# A nanobody against a cupin domain-containing protein

The starting design was a 119-residue nanobody set against the strands and loops of a cupin domain-containing protein from Rhodanobacteraceae. Every structure and binding outcome described here was predicted by computation, not measured.

Target sequence: MTAAMLVMGSAGAQDAPSAAPQAKRTVLDTHDQSGVPGKEIVIGTAELPAGAVIGWHSHEGDESGYVLRGNLVLKTRGKPDQLLKAGDHFFNERGAVHSLAAAPGSEGGAALSTWIVDKGKPLAQPAR

Starting nanobody: QVQLQESGGGLVQAGGSLRLSCAASGFTVSTYSMGWYRQAPGKEREFVAAINKYGKTDYADSVKGRFTISRDNAKNTVYLQMNSLKPEDTAVYYCAAKEIFGWLLLYYWGQGTQVTVSS

Predicted complex (target, then binder):
């Protein structure tokens, strides 16, 4: 087992209740960060059906996000919750412990994110 | 089954050279981002060099101009040519392959090869 199986801990995400589907996350691509050795840019999407939650986690670098559709809630340790709608943006700095969820009572939504993170580490670290 | 095996480490005097090899099996090195990382005792593993599937290279500032990453697709092997070695280059050197799998960035690691640079 030479693979870093820590990536199996998919961001500490909770399974949705049996009635709600799970969030669907996809890494679309990665690139070397120009001018900054050992960093990589990652781009990906998250689709959150009604009731879906991406559990508490952090990244080894900054995340900039943009809400593609719907209504989401971003929770961040030590900060007020952010209600987000299509066209809104958000930012999670390195080490910020956060969770993204479908807004309560909504049909959920989707976000696009980019990260600038350390090469050789998992994209997300589960947290509490 | 992905496997990476490093070789070519050893003891060398400062100013000397070594060439590390990373033989890969279970995948084709030209289709992955391949890299070298190193870990000195008591320190975190740090980035040394990478080569992407298009052949573009990336180097840590501390090794730029001294180290060269390359690959030989026919041998399914990645190399790190290390010139002008310094005592601070002493570390276990690891080969890595990066794979995008759904929502995951998977890193496959070799077992490492020791490089010791004496003054």
């Amino acid at each position: 087992m030479t693979a870093a199986m820590l990536v199996m801990g998919s961001a500490g995400a909770q399974d949705a209740p049996s009635a709600a589907p799970q969030a669907k996350r996809t890494v679309l691509d990665t690139h070397d960060q120009s001018g900054v050795p050992g960093k990589e840019i990652v781009i990906g999407t998250a689709e959150l059906p009604a009731g879906a939650v991406i559990g508490w986690h952090s990244h080894e670098g900054d995340e900039s996000g943009y809400v593609l559709r719907g209504n989401l809630v971003l929770k961040t340790r030590g900060k007020p919750d952010q209600l987000l709608k299509a066209g809104d943006h958000f930012f999670n700095e390195r080490g910020a412990v956060h969770s993204l969820a479908a807004a309560p009572g909504s049909e959920g939504g989707a976000a696009l994110s980019t990260w600038i993170v350390d090469k050789g580490k998992p994209l997300a670290q589960p947290a509490r | 089954q992905v496997q990476l095996q490093e070789s070519g480490g050893g003891l060398v005097q400062a100013g000397g050279s070594l060439r590390l090899s990373c033989a890969a099996s279970g995948f084709t090195v030209s289709t992955y981002s391949m890299g070298w990382y190193r870990q000195a005792p008591g320190k975190e593993r740090e980035f040394v060099a990478a080569i992407n599937k298009y052949g573009k290279t990336d180097y840590a500032d501390s090794v730029k101009g001294r180290f060269t990453i390359s690959r030989d697709n026919a041998k399914n092997t990645v190399y790190l040519q290390m010139n002008s070695l310094k005592p601070e280059d002493t570390a276990v050197y690891y080969c890595a392959a990066k794979e995008i799998f759904g929502w995951l960035l998977l890193y496959y690691w070799g077992q490492g090869t020791q490089v010791t640079v004496s003054s």

Residues are numbered sequentially along each chain, not by an antibody scheme. The binder's CDR3 lay along the target strand running from R25 to T30, reached the target's L123, and met its E40 through K98 and Y107. Alongside, framework residues Y37, E44, F47 and W109, with D58 of CDR2, gathered around the target loops bearing P37, G38 and K119 to K121. This was the first working design, the best so far on which each new design was built and against which it was judged.

## CDR3 near the target's R25

The first design, W103S+Y108V in CDR3, was predicted to be very harmful. W103 had rested against the target's R25, while Y108 had no lasting partner, and the mutant could not be placed with confidence. Serine cannot cover an arginine as an aromatic ring can, but either mutation could have been responsible.

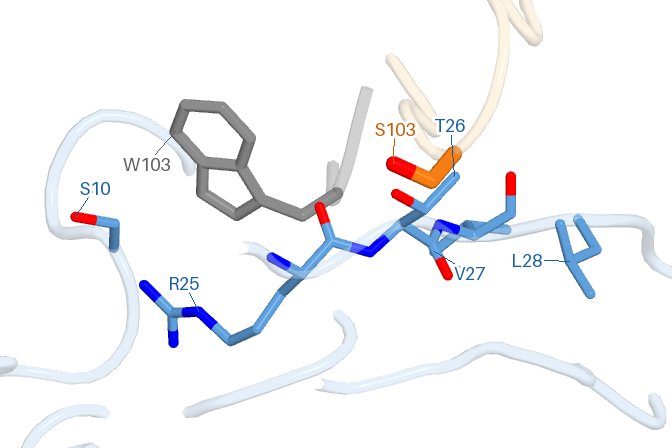
W103S overlaid on the earlier pose near target R25, T26 and V27, with the old side chain gray, the new one orange and target residues blue. Dashes in these pictures mark polar contacts in a single prediction; the description keeps to bonds found in a majority of the models.

With Y108S alone, the modelled interaction got stronger, and this became the working design. Neither tyrosine nor serine touched the target consistently from this position at the end of CDR3, so the contacts did not explain the gain.

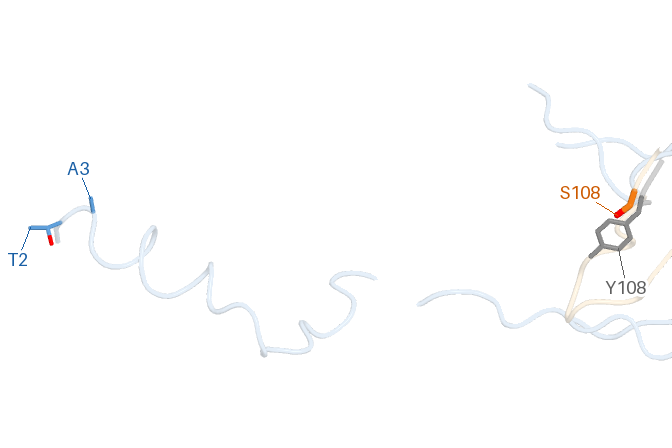
Y108S, shown with target T2 and A3.

S33K+W103F+L106V made the modelled interaction much weaker. Of the three original residues, only W103 had a steady partner, the target's R25, and the mutant had no reliable pose. The new charge in CDR1 could not be separated from the two smaller side chains in CDR3 as a cause.

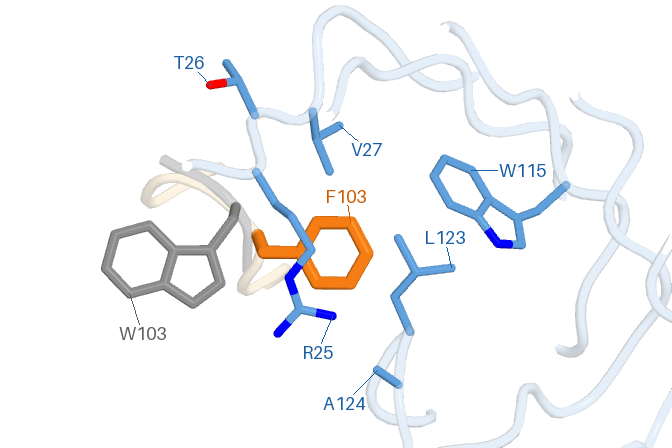
W103F among target R25, W115 and L123.

K56S+W103F was predicted to be harmless but no improvement, and it was not kept. Position 56 in CDR2 only grazed the target's D32, as either lysine or serine. F103 retained the contact with target R25 and also reached W115 and L123. Phenylalanine could therefore fit this partly hydrophobic patch, which cast suspicion on S33K or L106V in the previous design.

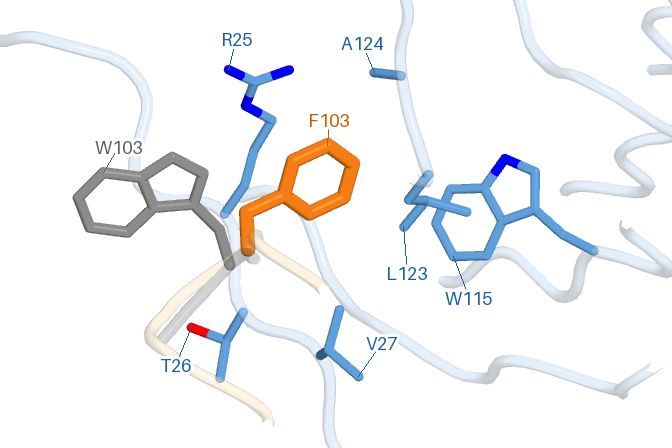
W103F beside target R25, V27, W115 and L123.

## CDR3 from the target's V27 to G120

I100T+Y107W weakened the modelled interaction greatly and left the pose uncertain. I100 had lain against target V27 and D29. Y107 had packed against target G120 and K121 while hydrogen bonding to E40 and the G120 backbone. Threonine offers less nonpolar surface, and tryptophan is bulkier and lacks the hydroxyl, so both were plausible causes.

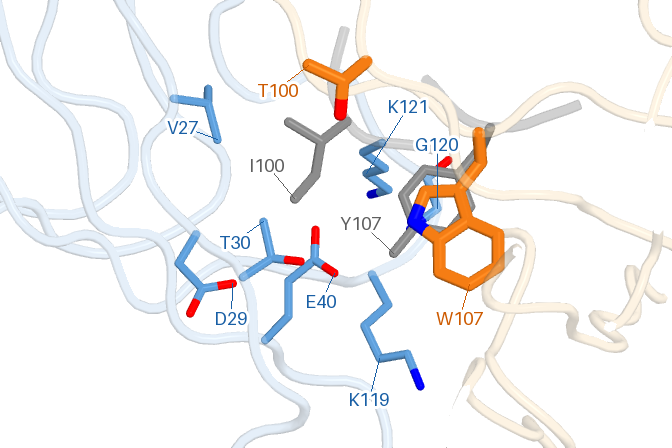
I100T and Y107W with target V27, D29, E40 and G120.

W103F+Y107F was predicted to be severely harmful, and no dependable pose emerged. Since W103F had been tolerated alongside K56S, Y107F was the likelier cause. Phenylalanine keeps the ring but has no hydroxyl to offer the target's E40 or G120 backbone, suggesting that packing alone was not enough here.

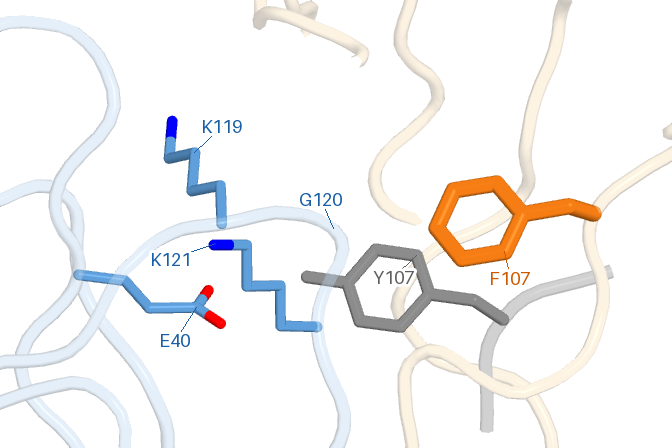
Y107F overlaid on the earlier pose, near target E40, G120 and K121.

Under G102L+L105K, the modelled interaction became far weaker. The backbone of G102 had hydrogen bonded to that of target V27, and L105 had sat against target T30 and L123. The mutant's placement was unresolved. Burying a lysine charge beside a leucine may have been costly, though the loss of glycine's flexibility could also have mattered.

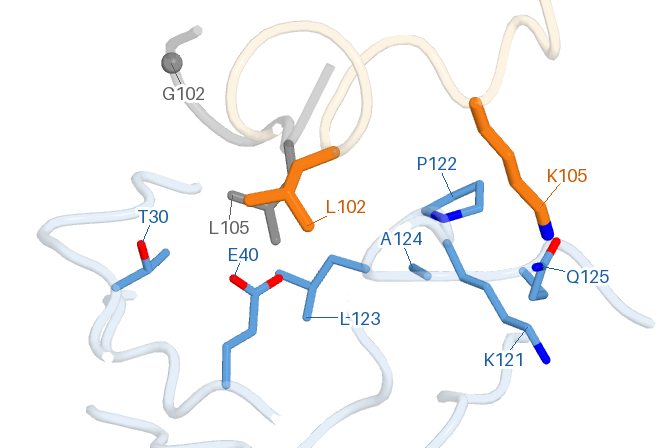
G102L and L105K overlaid on the earlier pose, with target T30, E40 and L123.

At the same positions, G102M+L105M was predicted to be harmful, though less so. M102 preserved the backbone bond to target V27, so that bond did not require glycine. M105 still met target L123 but exchanged T30 for V42, and the binder's I100 lost touch with target D29. The flexible methionines seemed to be accommodated at some cost to the loop's fit.

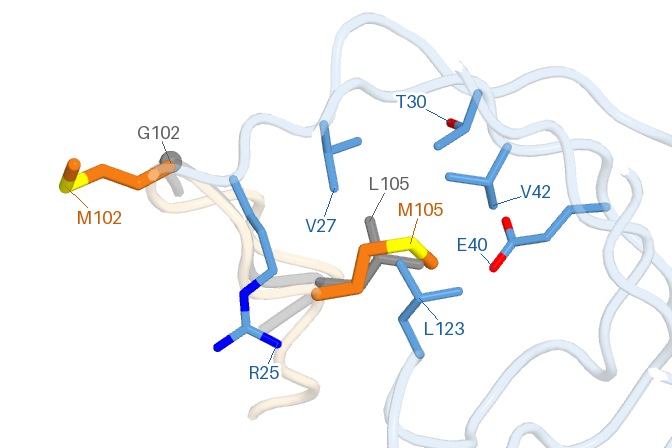
G102M and L105M with target V27, T30, V42 and L123.

## The charged contacts and their CDR3 neighbours

D58G+I100V+G102Y produced a much weaker modelled interaction, with no trustworthy pose. D58 had formed a salt bridge to target K119 and a hydrogen bond to the G38 backbone, despite lying near the like-charged D32. Glycine removed that side chain entirely. The other mutations altered two residues that held target V27, so no single cause could be assigned.

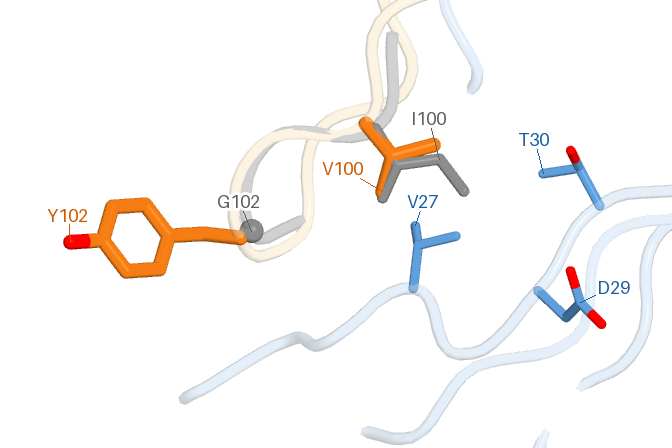
I100V and G102Y next to target V27, D29 and T30.

The single CDR3 mutation K98H was predicted to be very harmful. Lysine had made a salt bridge with target E40 and a hydrogen bond with T30, whereas the histidine design could not be positioned reliably. Histidine is shorter and mostly uncharged at neutral pH, so this site probably needed reach, positive charge or both.

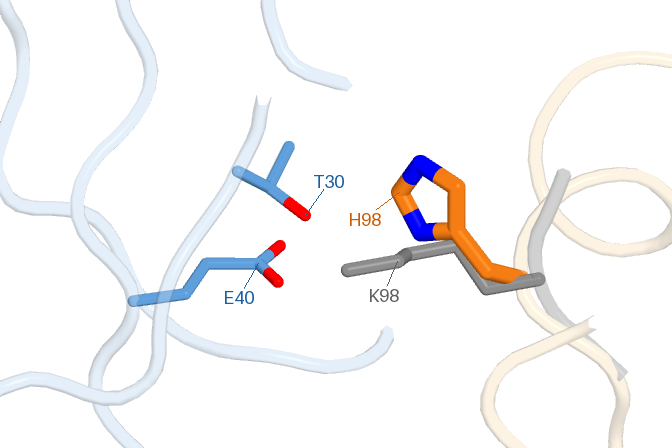
K98H overlaid on the earlier pose, facing target T30 and E40.

W103P also sharply weakened the modelled interaction, leaving no clear binding arrangement. Proline removed the broad ring that had covered target R25, and it also constrains the backbone. Together with the serine and phenylalanine designs, this suggested a preference for an aromatic residue at position 103.

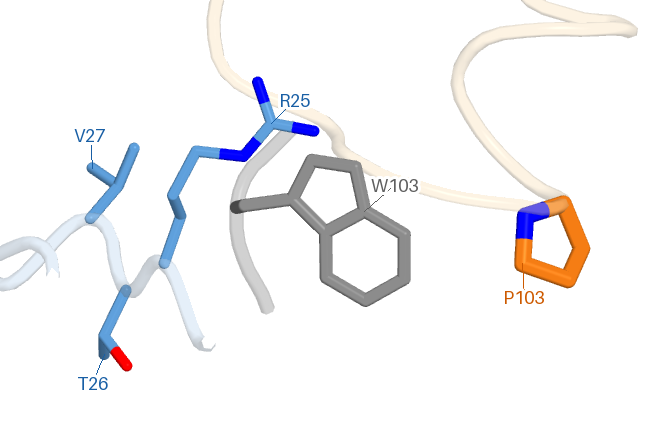
W103P overlaid on the earlier pose, by target R25, T26 and V27.

For D58E+L105G, the predicted harm was large and the pose indeterminate. Glutamate kept the charge, but its extra length may have spoiled the bonds to target G38 and K119. Glycine, meanwhile, left no side chain to meet target T30 and L123. Either could have accounted for the result.

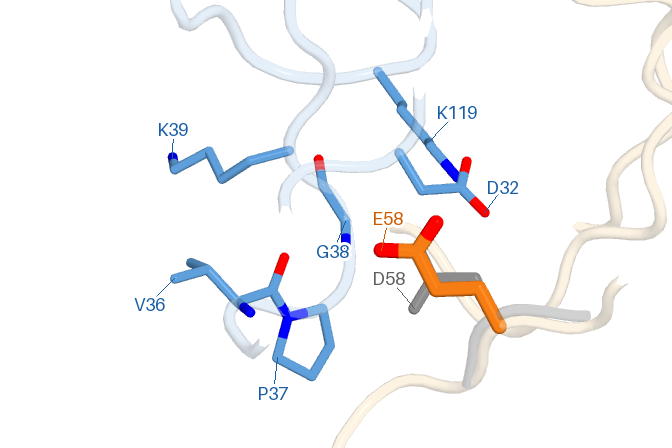
D58E overlaid on the earlier pose, among target D32, P37, G38 and K119.

S33M+K98R+W103F made the modelled interaction much stronger and became the working design. In CDR1, M33 packed against target K119, where serine had made no steady contact. R98 kept the bonds to target T30 and E40, consistent with a need for a long, positive side chain, and F103 again met target R25, W115 and L123. None of the three was tested alone, so the credit belonged to the set. The gain came even though I100 lost its contact with target D29 and Y107 its hydrogen bond to target E40, so neither was indispensable here.

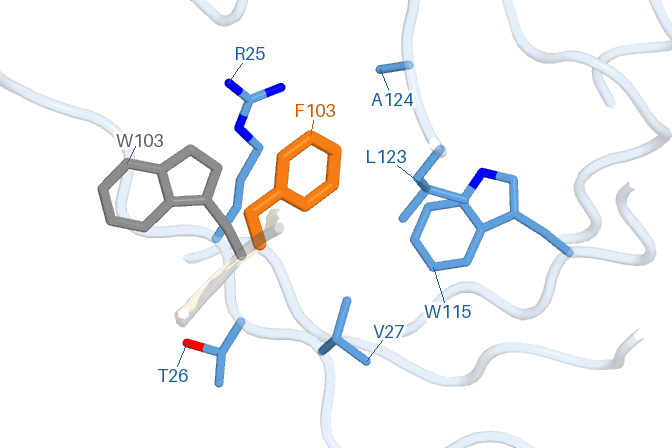
W103F with target R25, W115, L123 and A124.

## CDR2 and the adjoining loops

K56S, now on its own, was predicted to be highly harmful. Neither side chain had a steady partner on the target, yet the binder shifted its pose, and direct contacts did not account for the loss. The same mutation had appeared harmless in K56S+W103F, so tolerance in one design did not guarantee it in another.

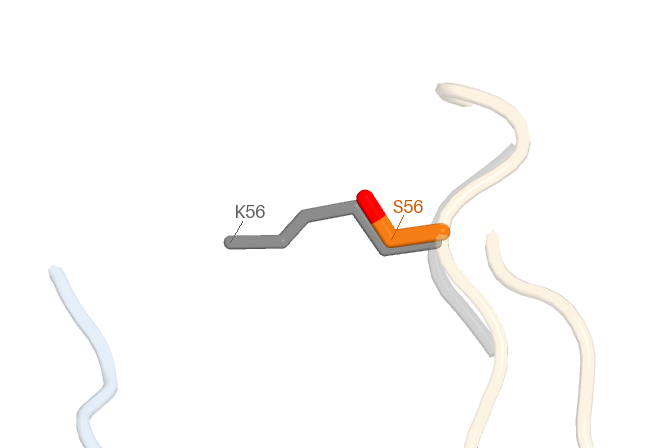
K56S with the earlier binder overlaid on the new pose, and no target residue near enough to draw.

The modelled interaction got far weaker with D58Y+I100L+F103M, which yielded no credible pose. Tyrosine removed the charge that paired with target K119 and put a large ring where D58 had fitted against target P37 and G38. Leucine changed the branching next to target V27, and methionine replaced the ring facing target R25, W115 and L123. Their separate costs remained unknown.

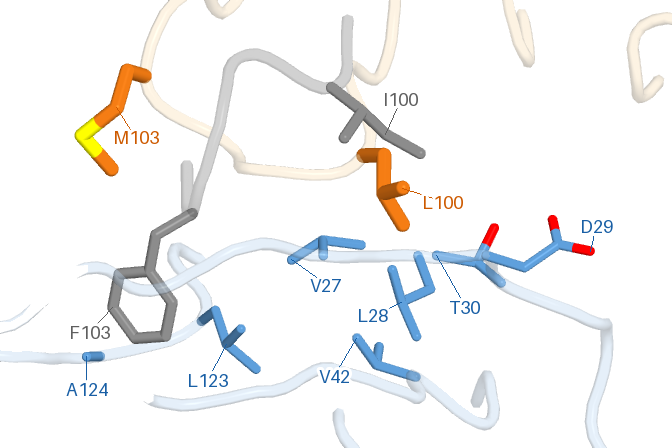
I100L and F103M overlaid on the earlier pose, with target V27, D29 and L123.

T57L+F101R was predicted to be helpful, and both mutations entered the working design. L57 in CDR2 only brushed target D32, as threonine had, and position 101 in CDR3 had no stable contact before or after. Elsewhere, the binder's Y54 gained packing against target D29, while its F47 lost contact with target K119. The benefit may thus have been indirect, since the mutated residues' own contacts did not explain it.

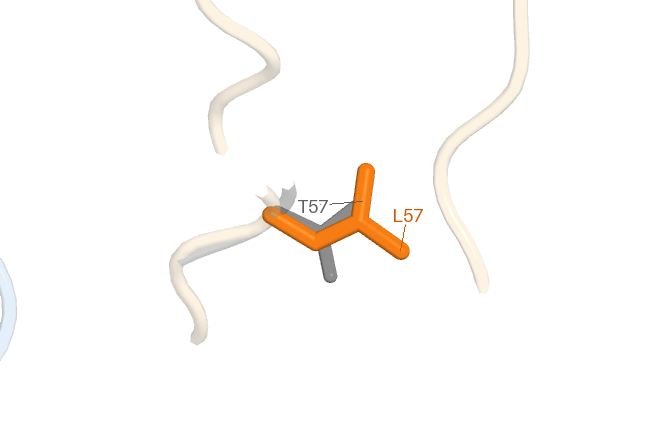
T57L, with no target residue close enough to appear.

M33D+Y54K+K56S greatly weakened the modelled interaction, and the binder's position became uncertain. M33 had leaned on target K119, while Y54 had hydrogen bonded to target D29 and packed against D29 and H31. Both new charges were opposite to those of nearby target residues, but charge pairing may not have replaced the packing. K56S had already been predicted to be very harmful alone, however, and might have sufficed.

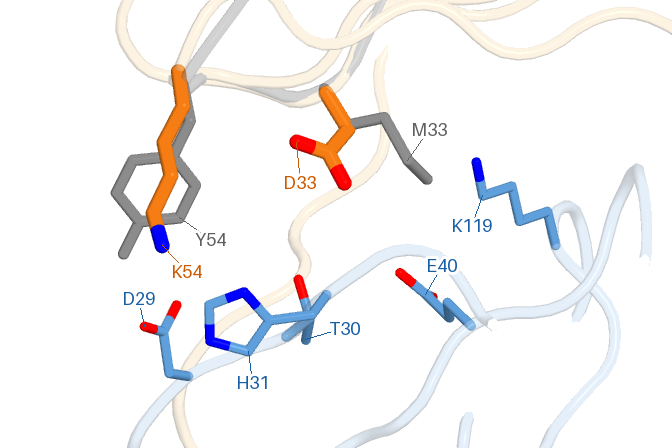
M33D and Y54K overlaid on the earlier pose, with target D29, H31 and K119.

## The interface as a whole

The best design carried S33M+T57L+K98R+F101R+W103F+Y108S. Its interface was confidently predicted, and its modelled interaction was much stronger than that of the starting design.

Final sequence: QVQLQESGGGLVQAGGSLRLSCAASGFTVSTYMMGWYRQAPGKEREFVAAINKYGKLDYADSVKGRFTISRDNAKNTVYLQMNSLKPEDTAVYYCAAREIRGFLLLYSWGQGTQVTVSS

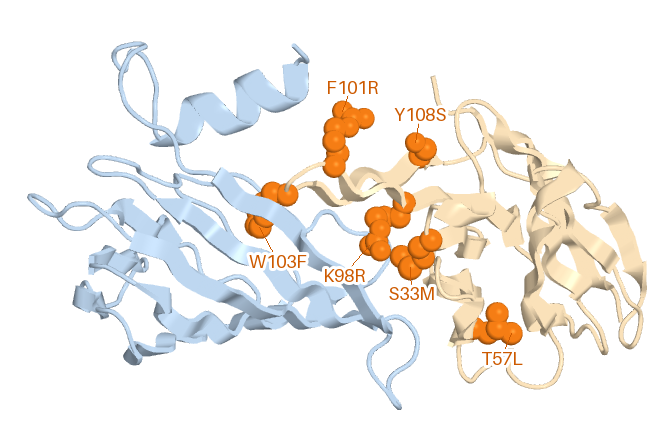
The final complex, with the target pale blue, the binder pale orange and the side chains that differ from the start as orange spheres.

Along the target's strands, the predictions favored a long, positive side chain at binder position 98 to engage T30 and E40, and an aromatic ring at 103 to cover R25, with phenylalanine also reaching W115 and L123. The best design retained I100 and the backbone of G102 against target V27, and L105 against target L123. Its K53 formed a salt bridge with target D29, beside the hydrogen bond and packing supplied by Y54.

At the target's loops, the favored arrangement paired K119 with the binder's short, acidic D58 and flanked it with the binder's M33 and Y37. The binder's F47 covered target G38, and its tyrosines at 37 and 107 hydrogen bonded to the backbone of target G120.

The predictions argued most directly against histidine at binder position 98, proline at 103 and, in the later working design, serine at 56. Replacing D58, I100, L105 or Y107 was also disfavored, although that evidence came only from combined mutations. Positions with little or no target contact mattered too, and there the predictions favored lysine at 56, serine at 108, and leucine at 57 together with arginine at 101.